# Mutations in a nanobody against a Methanosphaera flavodoxin domain-containing protein

Target, a flavodoxin domain-containing protein from Methanosphaera: MNIEIRYYTKSGHTQKLAKAIAEELNITAKTIDKPLEKDVDILFLGSSIYGNSIDPAITKFFNNINVNIGLIVNFSTAGSIESTYEQVKELAQLYNIPISSKEFHCPGEFVGMNTGRPNNNDIENIKKFTHNFI

Starting nanobody, numbered sequentially along the chain: QVQLVESGGALVQPGGSLRLSCAASGFTYRNGADRWYRQAPGKEREWVAGINPRGDRISYEDSVEGRFTISRDDARNTVYLQMNSLKPEDTAVYYCTKIVLSPGGRHIYTYWGQGTQVTVSS

Structure prediction before any mutation:
């Protein structure tokens, strides 16, 4: 089974989640600018919302996929309660890639909001979430 | 005005074939994916088939794989669903959708047709 982690982060909050998944799986998390070089059974894909539009880095990643992906599993941070799931699901559908209905989302620290998030409890929760797929 | 119009739905006997068409008009965006969905009475809408913008990723729901074929004619801006070996369980209203990225890739828009009825019955 080939499992890969890719994430996009401007503030480092989504990186904290990606590193927790990577630790749990004993693999390396990579930033989204690193392409997938072989077929992937499960791709953990991380992003964040700090506005209403999709970041071009995310759409570029999807457009450049040239391998088979068995399943995308979304994880995200945001300054609001909304996850990136609906945006990532629409992108996965656009590129005809399967996506899990189970996803992980937590708040990320943003100016005046969500101080200290993701915290240690958030890290514990995403590690538990990760076990659903192994 | 963006519009998707399905056609080709009919009453057919089990084992028969139909070809559905989805004609798109009024589009100002390119690089769209095309998908077919169906909804049987009293059931939730379900995905049937999809083709990505480049046309090099095609997939089907398990129960129709090997019987249905999605295809696209870019010159006519039309998507097809060839349905062979039809079963009573394929009875549904069939919808096409087009999913497009805005210029710059910051927004996704999804358009739906009004549906075409397929009935498989003796």
């Amino acid at each position: 089974m080939n499992i890969e982690i890719r994430y996009y982060t401007k503030s480092g909050h989504t990186q904290k989640l990606a590193k927790a998944i990577a630790e749990e799986l004993n693999i390396t998390a990579k930033t989204i600018d690193k392409p997938l070089e072989k077929d992937v059974d499960i791709l953990f894909l991380g992003s964040s919302i700090y506005g209403n539009s999709i970041d071009p880095a995310i759409t570029k990643f999807f457009n450049n996929i040239n391998v088979n992906i068995g399943l995308i599993v979304n994880f995200s941070t945001a300054g609001s309660i909304e996850s990136t799931y609906e945006q990532v699901k629409e992108l996965a559908q656009l590129y005809n890639i399967p996506i899990s209905s189970k996803e992980f989302h937590c708040p990320g620290e943003f100016v005046g909001m969500n101080t200290g998030r993701p915290n240690n409890n958030d890290i514990e929760n995403i590690k538990k979430f990760t076990h659903n797929f192994i | 005005q963006v519009q998707l119009v399905e056609s080709g739905g009919a009453l057919v006997q089990p084992g028969g074939s139909l070809r559905l068409s989805c004609a798109a008009s009024g589009f100002t965006y390119r690089n769209g994916a095309d998908r077919w969905y169906r909804q049987a009475p009293g059931k939730e809408r379900e995905w049937v088939a999809g083709i990505n913008p480049r046309g090099d990723r095609i997939s089907y729901e398990d129960s129709v794989e090997g019987r249905f074929t999605i295809s696209r004619d870019d010159a006519r801006n039309t998507v097809y669903l060839q349905m062979n070996s039809l079963k009573p369980e394929d009875t549904a209203v069939y919808y096409c959708t087009k999913i497009v990225l805005s210029p710059g890739g910051r927004h996704i828009y999804t358009y739906w047709g009004q549906g075409t009825q397929v009935t498989v019955s003796s």

All structures and effects on binding were computed, not measured.

## Asparagine 52 to aspartate

The binder's Asn52, in CDR2, rested against the target's Tyr95. Changing it to aspartate was predicted to strengthen binding, and this variant became the parent sequence, the best design so far and the base for further mutations.

Asp52 kept the same contact with Tyr95. The mutation added a negative charge with almost no change in shape, and that contact alone did not explain the gain.

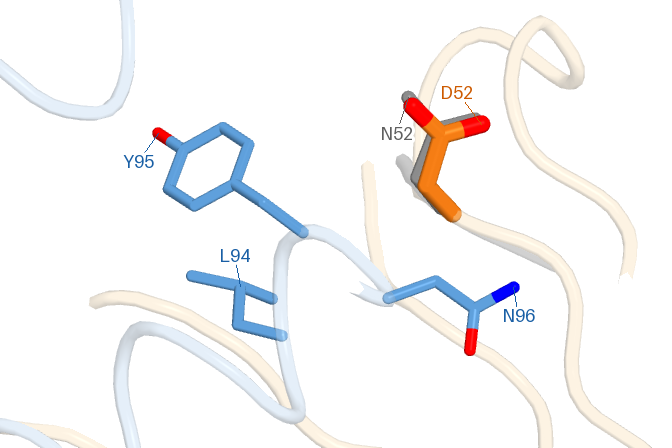
Asparagine 52 to aspartate, with the old side chain in gray, the new one in orange and the target's Leu94, Tyr95 and Asn96 in blue. Only one of the repeated predictions is pictured each time, with dashes for its possible hydrogen bonds; the text goes by what most predictions agree on, which may be fewer bonds.

## Alanine 33 to isoleucine

In CDR1, Ala33 set its methyl group against the target's Leu94. An isoleucine here was predicted to weaken binding greatly, so alanine stayed.

The variant could not be placed on the target with confidence, leaving no new contacts to read. A larger hydrophobic residue can help where there is a cavity to fill, but this spot probably had no room for one.

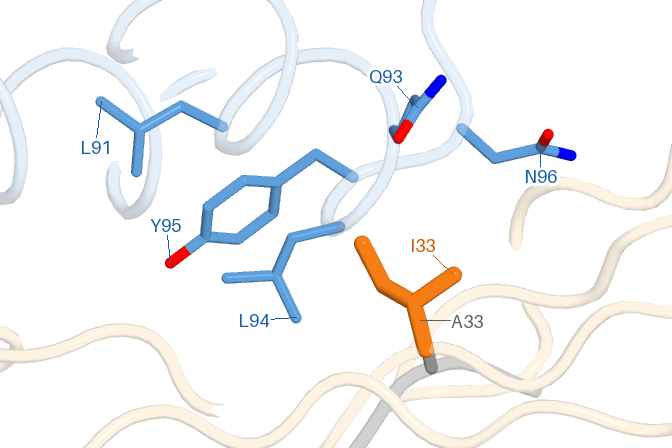
Alanine 33 to isoleucine, overlaid on the parent sequence's pose near the target's Gln93, Leu94 and Tyr95.

## Isoleucine 99 to valine

Ile99 in CDR3, which lay against the target's Gln93 and Leu94, was shortened to valine. Predicted binding weakened sharply, and the mutation was dropped.

No reliable binding mode emerged. Valine keeps the branching of isoleucine but has one carbon fewer, which suggests that the full reach of Ile99 was needed to meet the target helix.

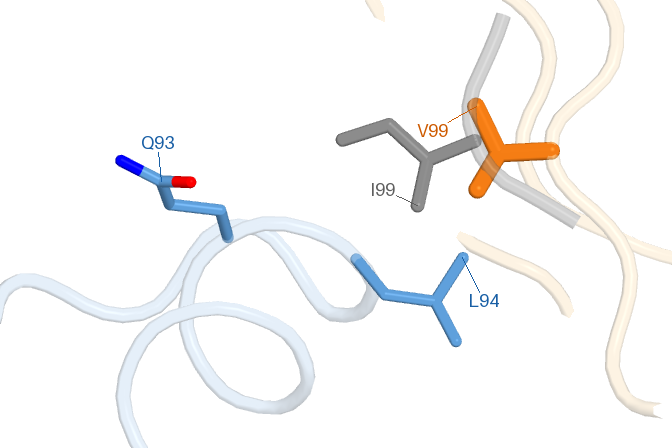
Isoleucine 99 to valine, beside the target's Gln93 and Leu94.

## Serine 59 to threonine

Ser59 in CDR2 formed a hydrogen bond with the target's Asn96. Swapping it for threonine left predicted binding essentially unchanged, and the parent sequence kept serine.

Thr59 preserved the hydrogen bond and added some packing against Asn96. The hydroxyl common to both residues was probably the useful part, with the extra methyl group merely tolerated.

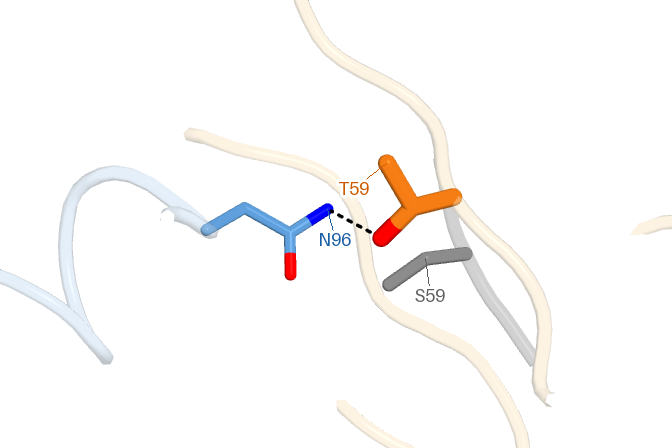
Serine 59 to threonine, next to the target's Asn96.

## Isoleucine 58 to threonine and histidine 107 to tyrosine

This variant put threonine at CDR2's Ile58, which only grazed the target's Asn96, and tyrosine at CDR3's His107, which leaned on the target's Ser53. Together the mutations were predicted to weaken binding severely, and neither was kept.

The modelled complex was too uncertain to interpret. Threonine may have removed hydrophobic support for CDR2, or tyrosine may have been too long for its site, but the two effects could not be separated.

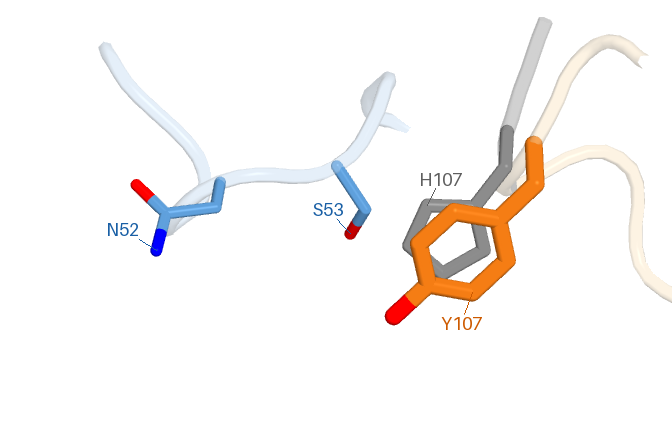
Histidine 107 to tyrosine, with the target's Asn52 and Ser53.

## Arginine 57 to glutamate

Arg57 in CDR2 hydrogen-bonded to the backbone of the target's Val67, used its own backbone to bond with the target's Asn96, and lay against both Asn96 and Ile97. With glutamate in its place, binding was predicted to weaken by a wide margin, so arginine remained.

There was no dependable pose for the variant. Arginine can donate hydrogen bonds to backbone carbonyls from the end of a long side chain. Glutamate is shorter, negative and normally only an acceptor, so it probably could not do the same job.

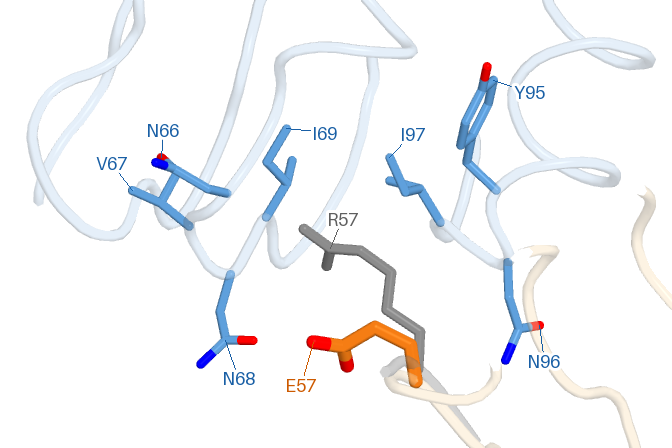
Arginine 57 to glutamate, superimposed on the parent sequence's pose near the target's Val67, Asn96 and Ile97.

## Arginine 106 to valine and histidine 107 to glutamine

Two CDR3 neighbours changed together, Arg106 to valine and His107 to glutamine. Arg106 had shared a backbone-to-backbone hydrogen bond with the target's Ile54 and rested on its Pro56, while His107 had touched its Ser53. The pair was predicted to weaken binding substantially and was discarded.

The binder's position on the target became uncertain. A backbone bond does not require a particular side chain, but valine might have altered the loop's shape or lost the Pro56 contact. Both variants that replaced His107 fared poorly, although neither tested it alone.

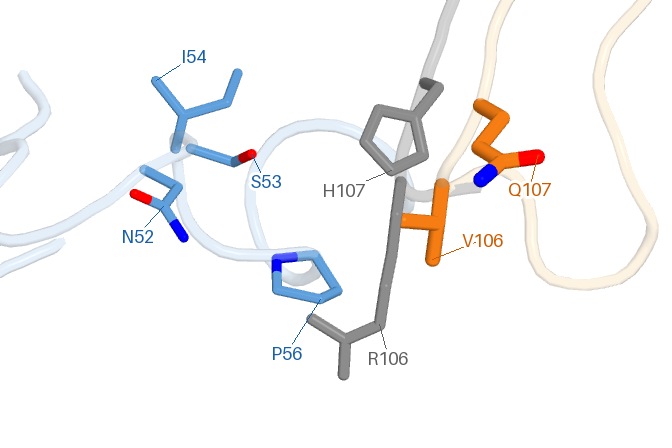
Arginine 106 to valine and histidine 107 to glutamine, alongside the target's Ser53, Ile54 and Pro56.

## Isoleucine 108 to valine

Ile108 in CDR3 sat among the target's Ile54, Glu90 and Leu91. Trimming it to valine was predicted to strengthen binding, and the mutation joined Asp52 in the parent sequence.

Val108 still met Glu90 and Leu91 but no longer reached Ile54. The smaller side chain may have let the loop settle more comfortably against the helix. The same substitution had gone the other way at binder position 99, so its value depended on the surroundings.

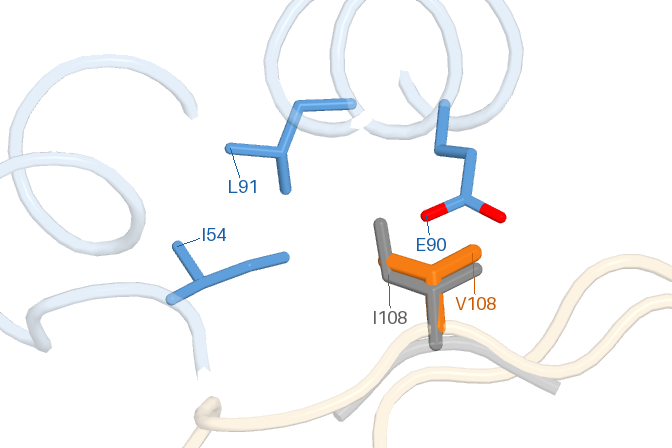
Isoleucine 108 to valine, among the target's Ile54, Glu90 and Leu91.

## Alanine 33 to glycine

Mutating the binder's Ala33 to glycine removed the methyl group that touched the target's Leu94. Predicted binding strengthened, and Gly33 was carried forward.

Gly33 made only marginal contact with Leu94. Elsewhere, the binder's Arg57 gained a hydrogen bond to the backbone of the target's Tyr95 and lost the one to Val67. Taken with the isoleucine result, this suggested that less bulk at position 33 let the binder seat itself better, though glycine's backbone flexibility may also have contributed.

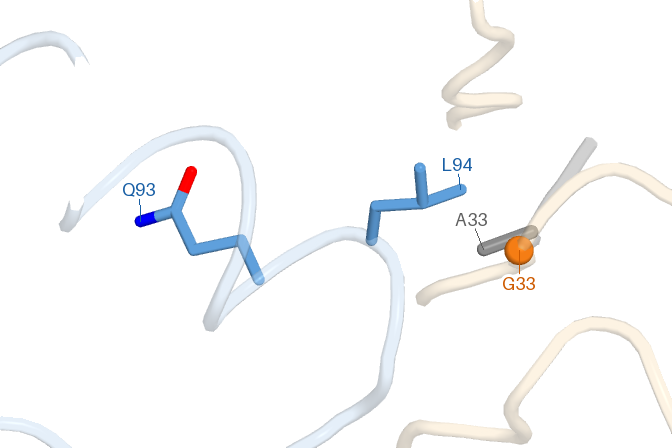
Alanine 33 to glycine, facing the target's Gln93 and Leu94.

## Glycine 32 to serine and glycine 104 to aspartate

Gly32 in CDR1, which brushed the target's Leu94, became serine, while Gly104 in CDR3, at the fringe of the target's Pro56, became aspartate. The combination was predicted to strengthen binding, so both entered the parent sequence.

Each new residue touched the target as lightly as the glycine had, so the contacts offered no explanation. Replacing glycine can restrict a loop and favor its bound shape, but that was only a possibility here, and neither mutation could be credited individually.

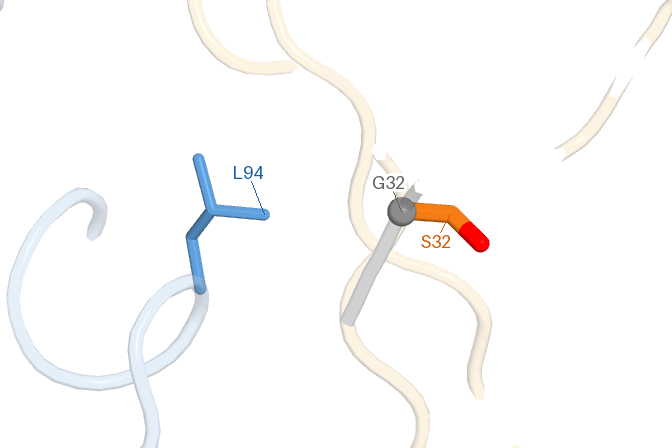
Glycine 32 to serine, near the target's Leu94.

## Proline 53 to aspartate

The ring of Pro53 in CDR2 nestled against the target's Leu94 and Tyr95. Aspartate at this position was predicted to weaken binding drastically, and proline was retained.

No trustworthy complex was obtained. A carboxylate would probably be costly to bury against leucine and an aromatic ring, and losing proline may also have loosened the CDR2 turn.

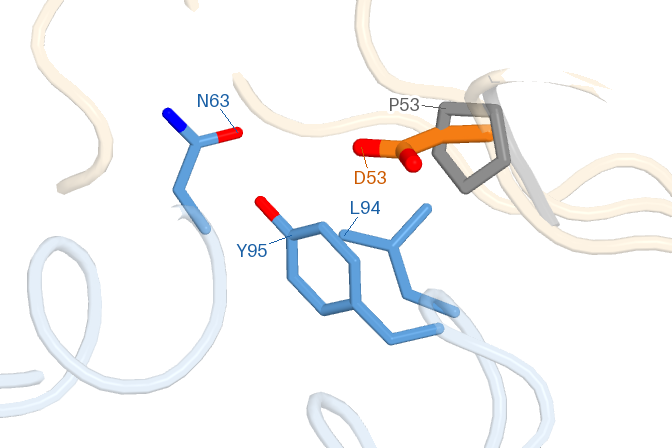
Proline 53 to aspartate, laid over the parent sequence's pose with the target's Asn63, Leu94 and Tyr95.

## Leucine 101 to asparagine

Leu101 in CDR3, then in contact with the target's Thr59, was replaced with asparagine. The prediction was for much weaker binding, which left the parent sequence as it was.

The variant had no well-defined placement on the target. Asparagine is roughly similar to leucine in shape but far more polar, so the likeliest cause was a loss of hydrophobic packing.

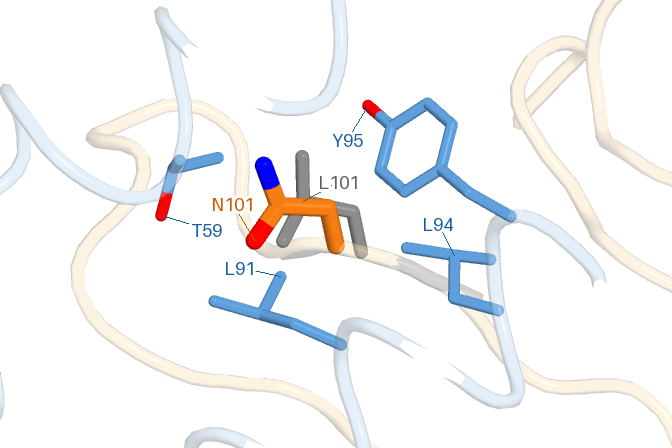
Leucine 101 to asparagine, with the target's Thr59, Leu91, Leu94 and Tyr95.

## Aspartate 52 to phenylalanine

The binder's Asp52, still lying against the target's Tyr95, was changed to phenylalanine. This was predicted to weaken binding greatly and was not adopted.

The geometry of the complex could not be settled. Aromatic rings can stack favorably when they have space, but a site that accommodated asparagine and aspartate was probably too tight for a phenyl ring.

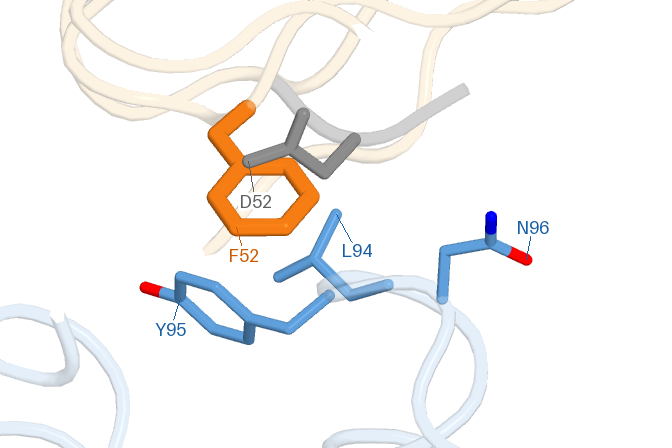
Aspartate 52 to phenylalanine, beside the target's Leu94, Tyr95 and Asn96.

## Arginine 35 to tyrosine

Arg35 in CDR1 lay along the target's Gln93 and hydrogen-bonded to its Asn96. Substituting tyrosine was predicted to weaken binding, so the parent sequence kept arginine.

Tyr35 pressed against both target residues and formed hydrogen bonds with Asn96 and the backbone of Gln93. These contacts looked richer and did not account for the loss. Arginine's charge or flexibility may have mattered more than the added packing.

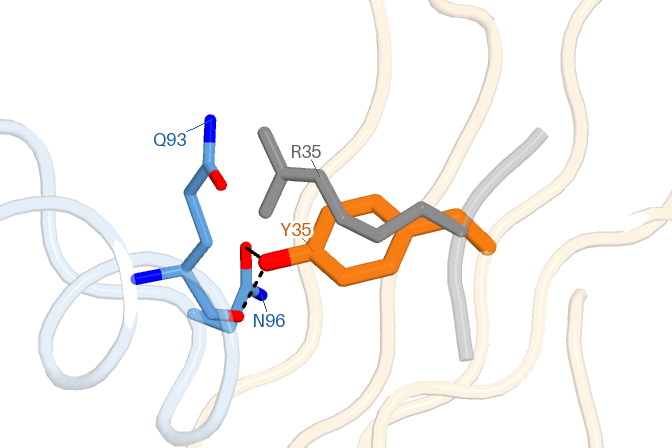
Arginine 35 to tyrosine, next to the target's Gln93 and Asn96.

## Arginine 57 to serine

By this point, the binder's Arg57 hydrogen-bonded to the backbones of the target's Ile65 and Tyr95, touched its Ile97, and bonded to its Asn96 through the main chain. Cutting the side chain back to serine weakened predicted binding sharply, and the variant was set aside.

No convincing pose remained. Serine is neutral, so charge reversal was probably not the whole story in the earlier glutamate variant. Both results fitted a need for arginine's length and its positively charged, hydrogen-bonding tip.

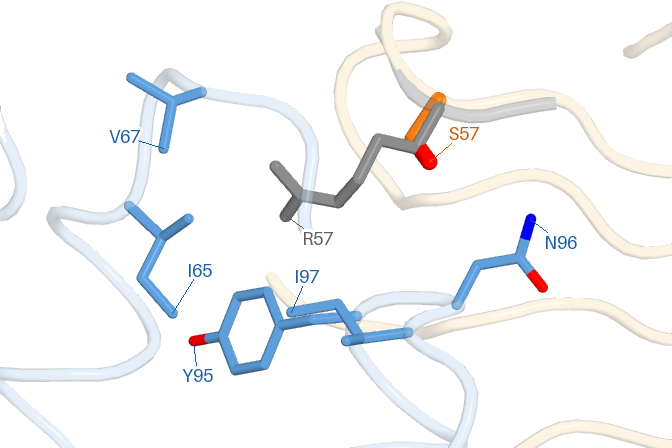
Arginine 57 to serine, overlaid on the parent sequence's pose with the target's Ile65, Tyr95, Asn96 and Ile97.

## Aspartate 52 to asparagine

This mutation returned the binder's Asp52, in contact with the target's Tyr95, to its starting asparagine. Binding was predicted to stay about the same, and aspartate was kept.

Asn52 made the same Tyr95 contact. Aspartate's earlier advantage did not reappear in this background, which suggested that compact size was the steadier requirement and that any benefit of the charge depended on the rest of the binder.

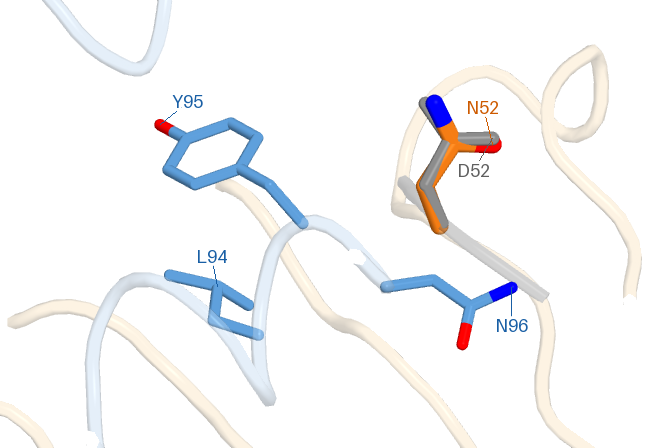
Aspartate 52 to asparagine, near the target's Leu94, Tyr95 and Asn96.

## The final design

The best variant carried glycine 32 to serine, alanine 33 to glycine, asparagine 52 to aspartate, glycine 104 to aspartate and isoleucine 108 to valine. It was predicted to bind far more strongly than the starting nanobody, and its interface was modelled with confidence.

Final sequence: QVQLVESGGALVQPGGSLRLSCAASGFTYRNSGDRWYRQAPGKEREWVAGIDPRGDRISYEDSVEGRFTISRDDARNTVYLQMNSLKPEDTAVYYCTKIVLSPDGRHVYTYWGQGTQVTVSS

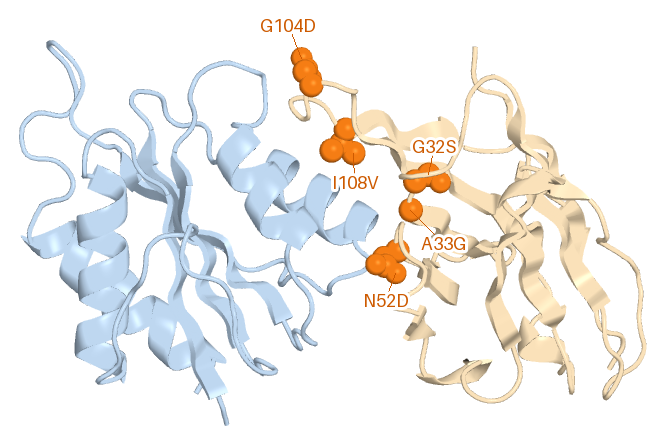
The whole final complex, with the target in pale blue, the binder in pale orange and the side chains that differ from the start as orange spheres.

## What the predictions favored

The predictions favored a binder fitted closely around the target's Glu90 to Ile97, the end of a helix and the loop after it. The binder's Pro53 and Ile99 supplied nonpolar packing around the target's Leu94, while Arg35, Ser59 and the backbone of Gly50 hydrogen-bonded to the target's Asn96. Arginine was preferred at binder position 35 and especially at 57, where it reached the target's backbone. Either serine or threonine served at binder position 59.

In CDR3, the favored arrangement set hydrophobic Leu101 against the target's Thr59, with the backbones of Gly105 and Arg106 bonding to the target's Thr59 and Ile54, respectively, and His107 resting on its Ser53. Compact residues did best at three binder positions: glycine at 33, aspartate or asparagine at 52, and valine at 108. The binder's Ser32 and Asp104 were supported only as a pair.

On the binder, the predictions argued against bulk at 33 or 52, a shorter side chain at 57 or 99, polar replacements at 53 or 101, and tyrosine at 35. Mutations at 58, 106 and 107 also called for caution, although they were only tested in pairs.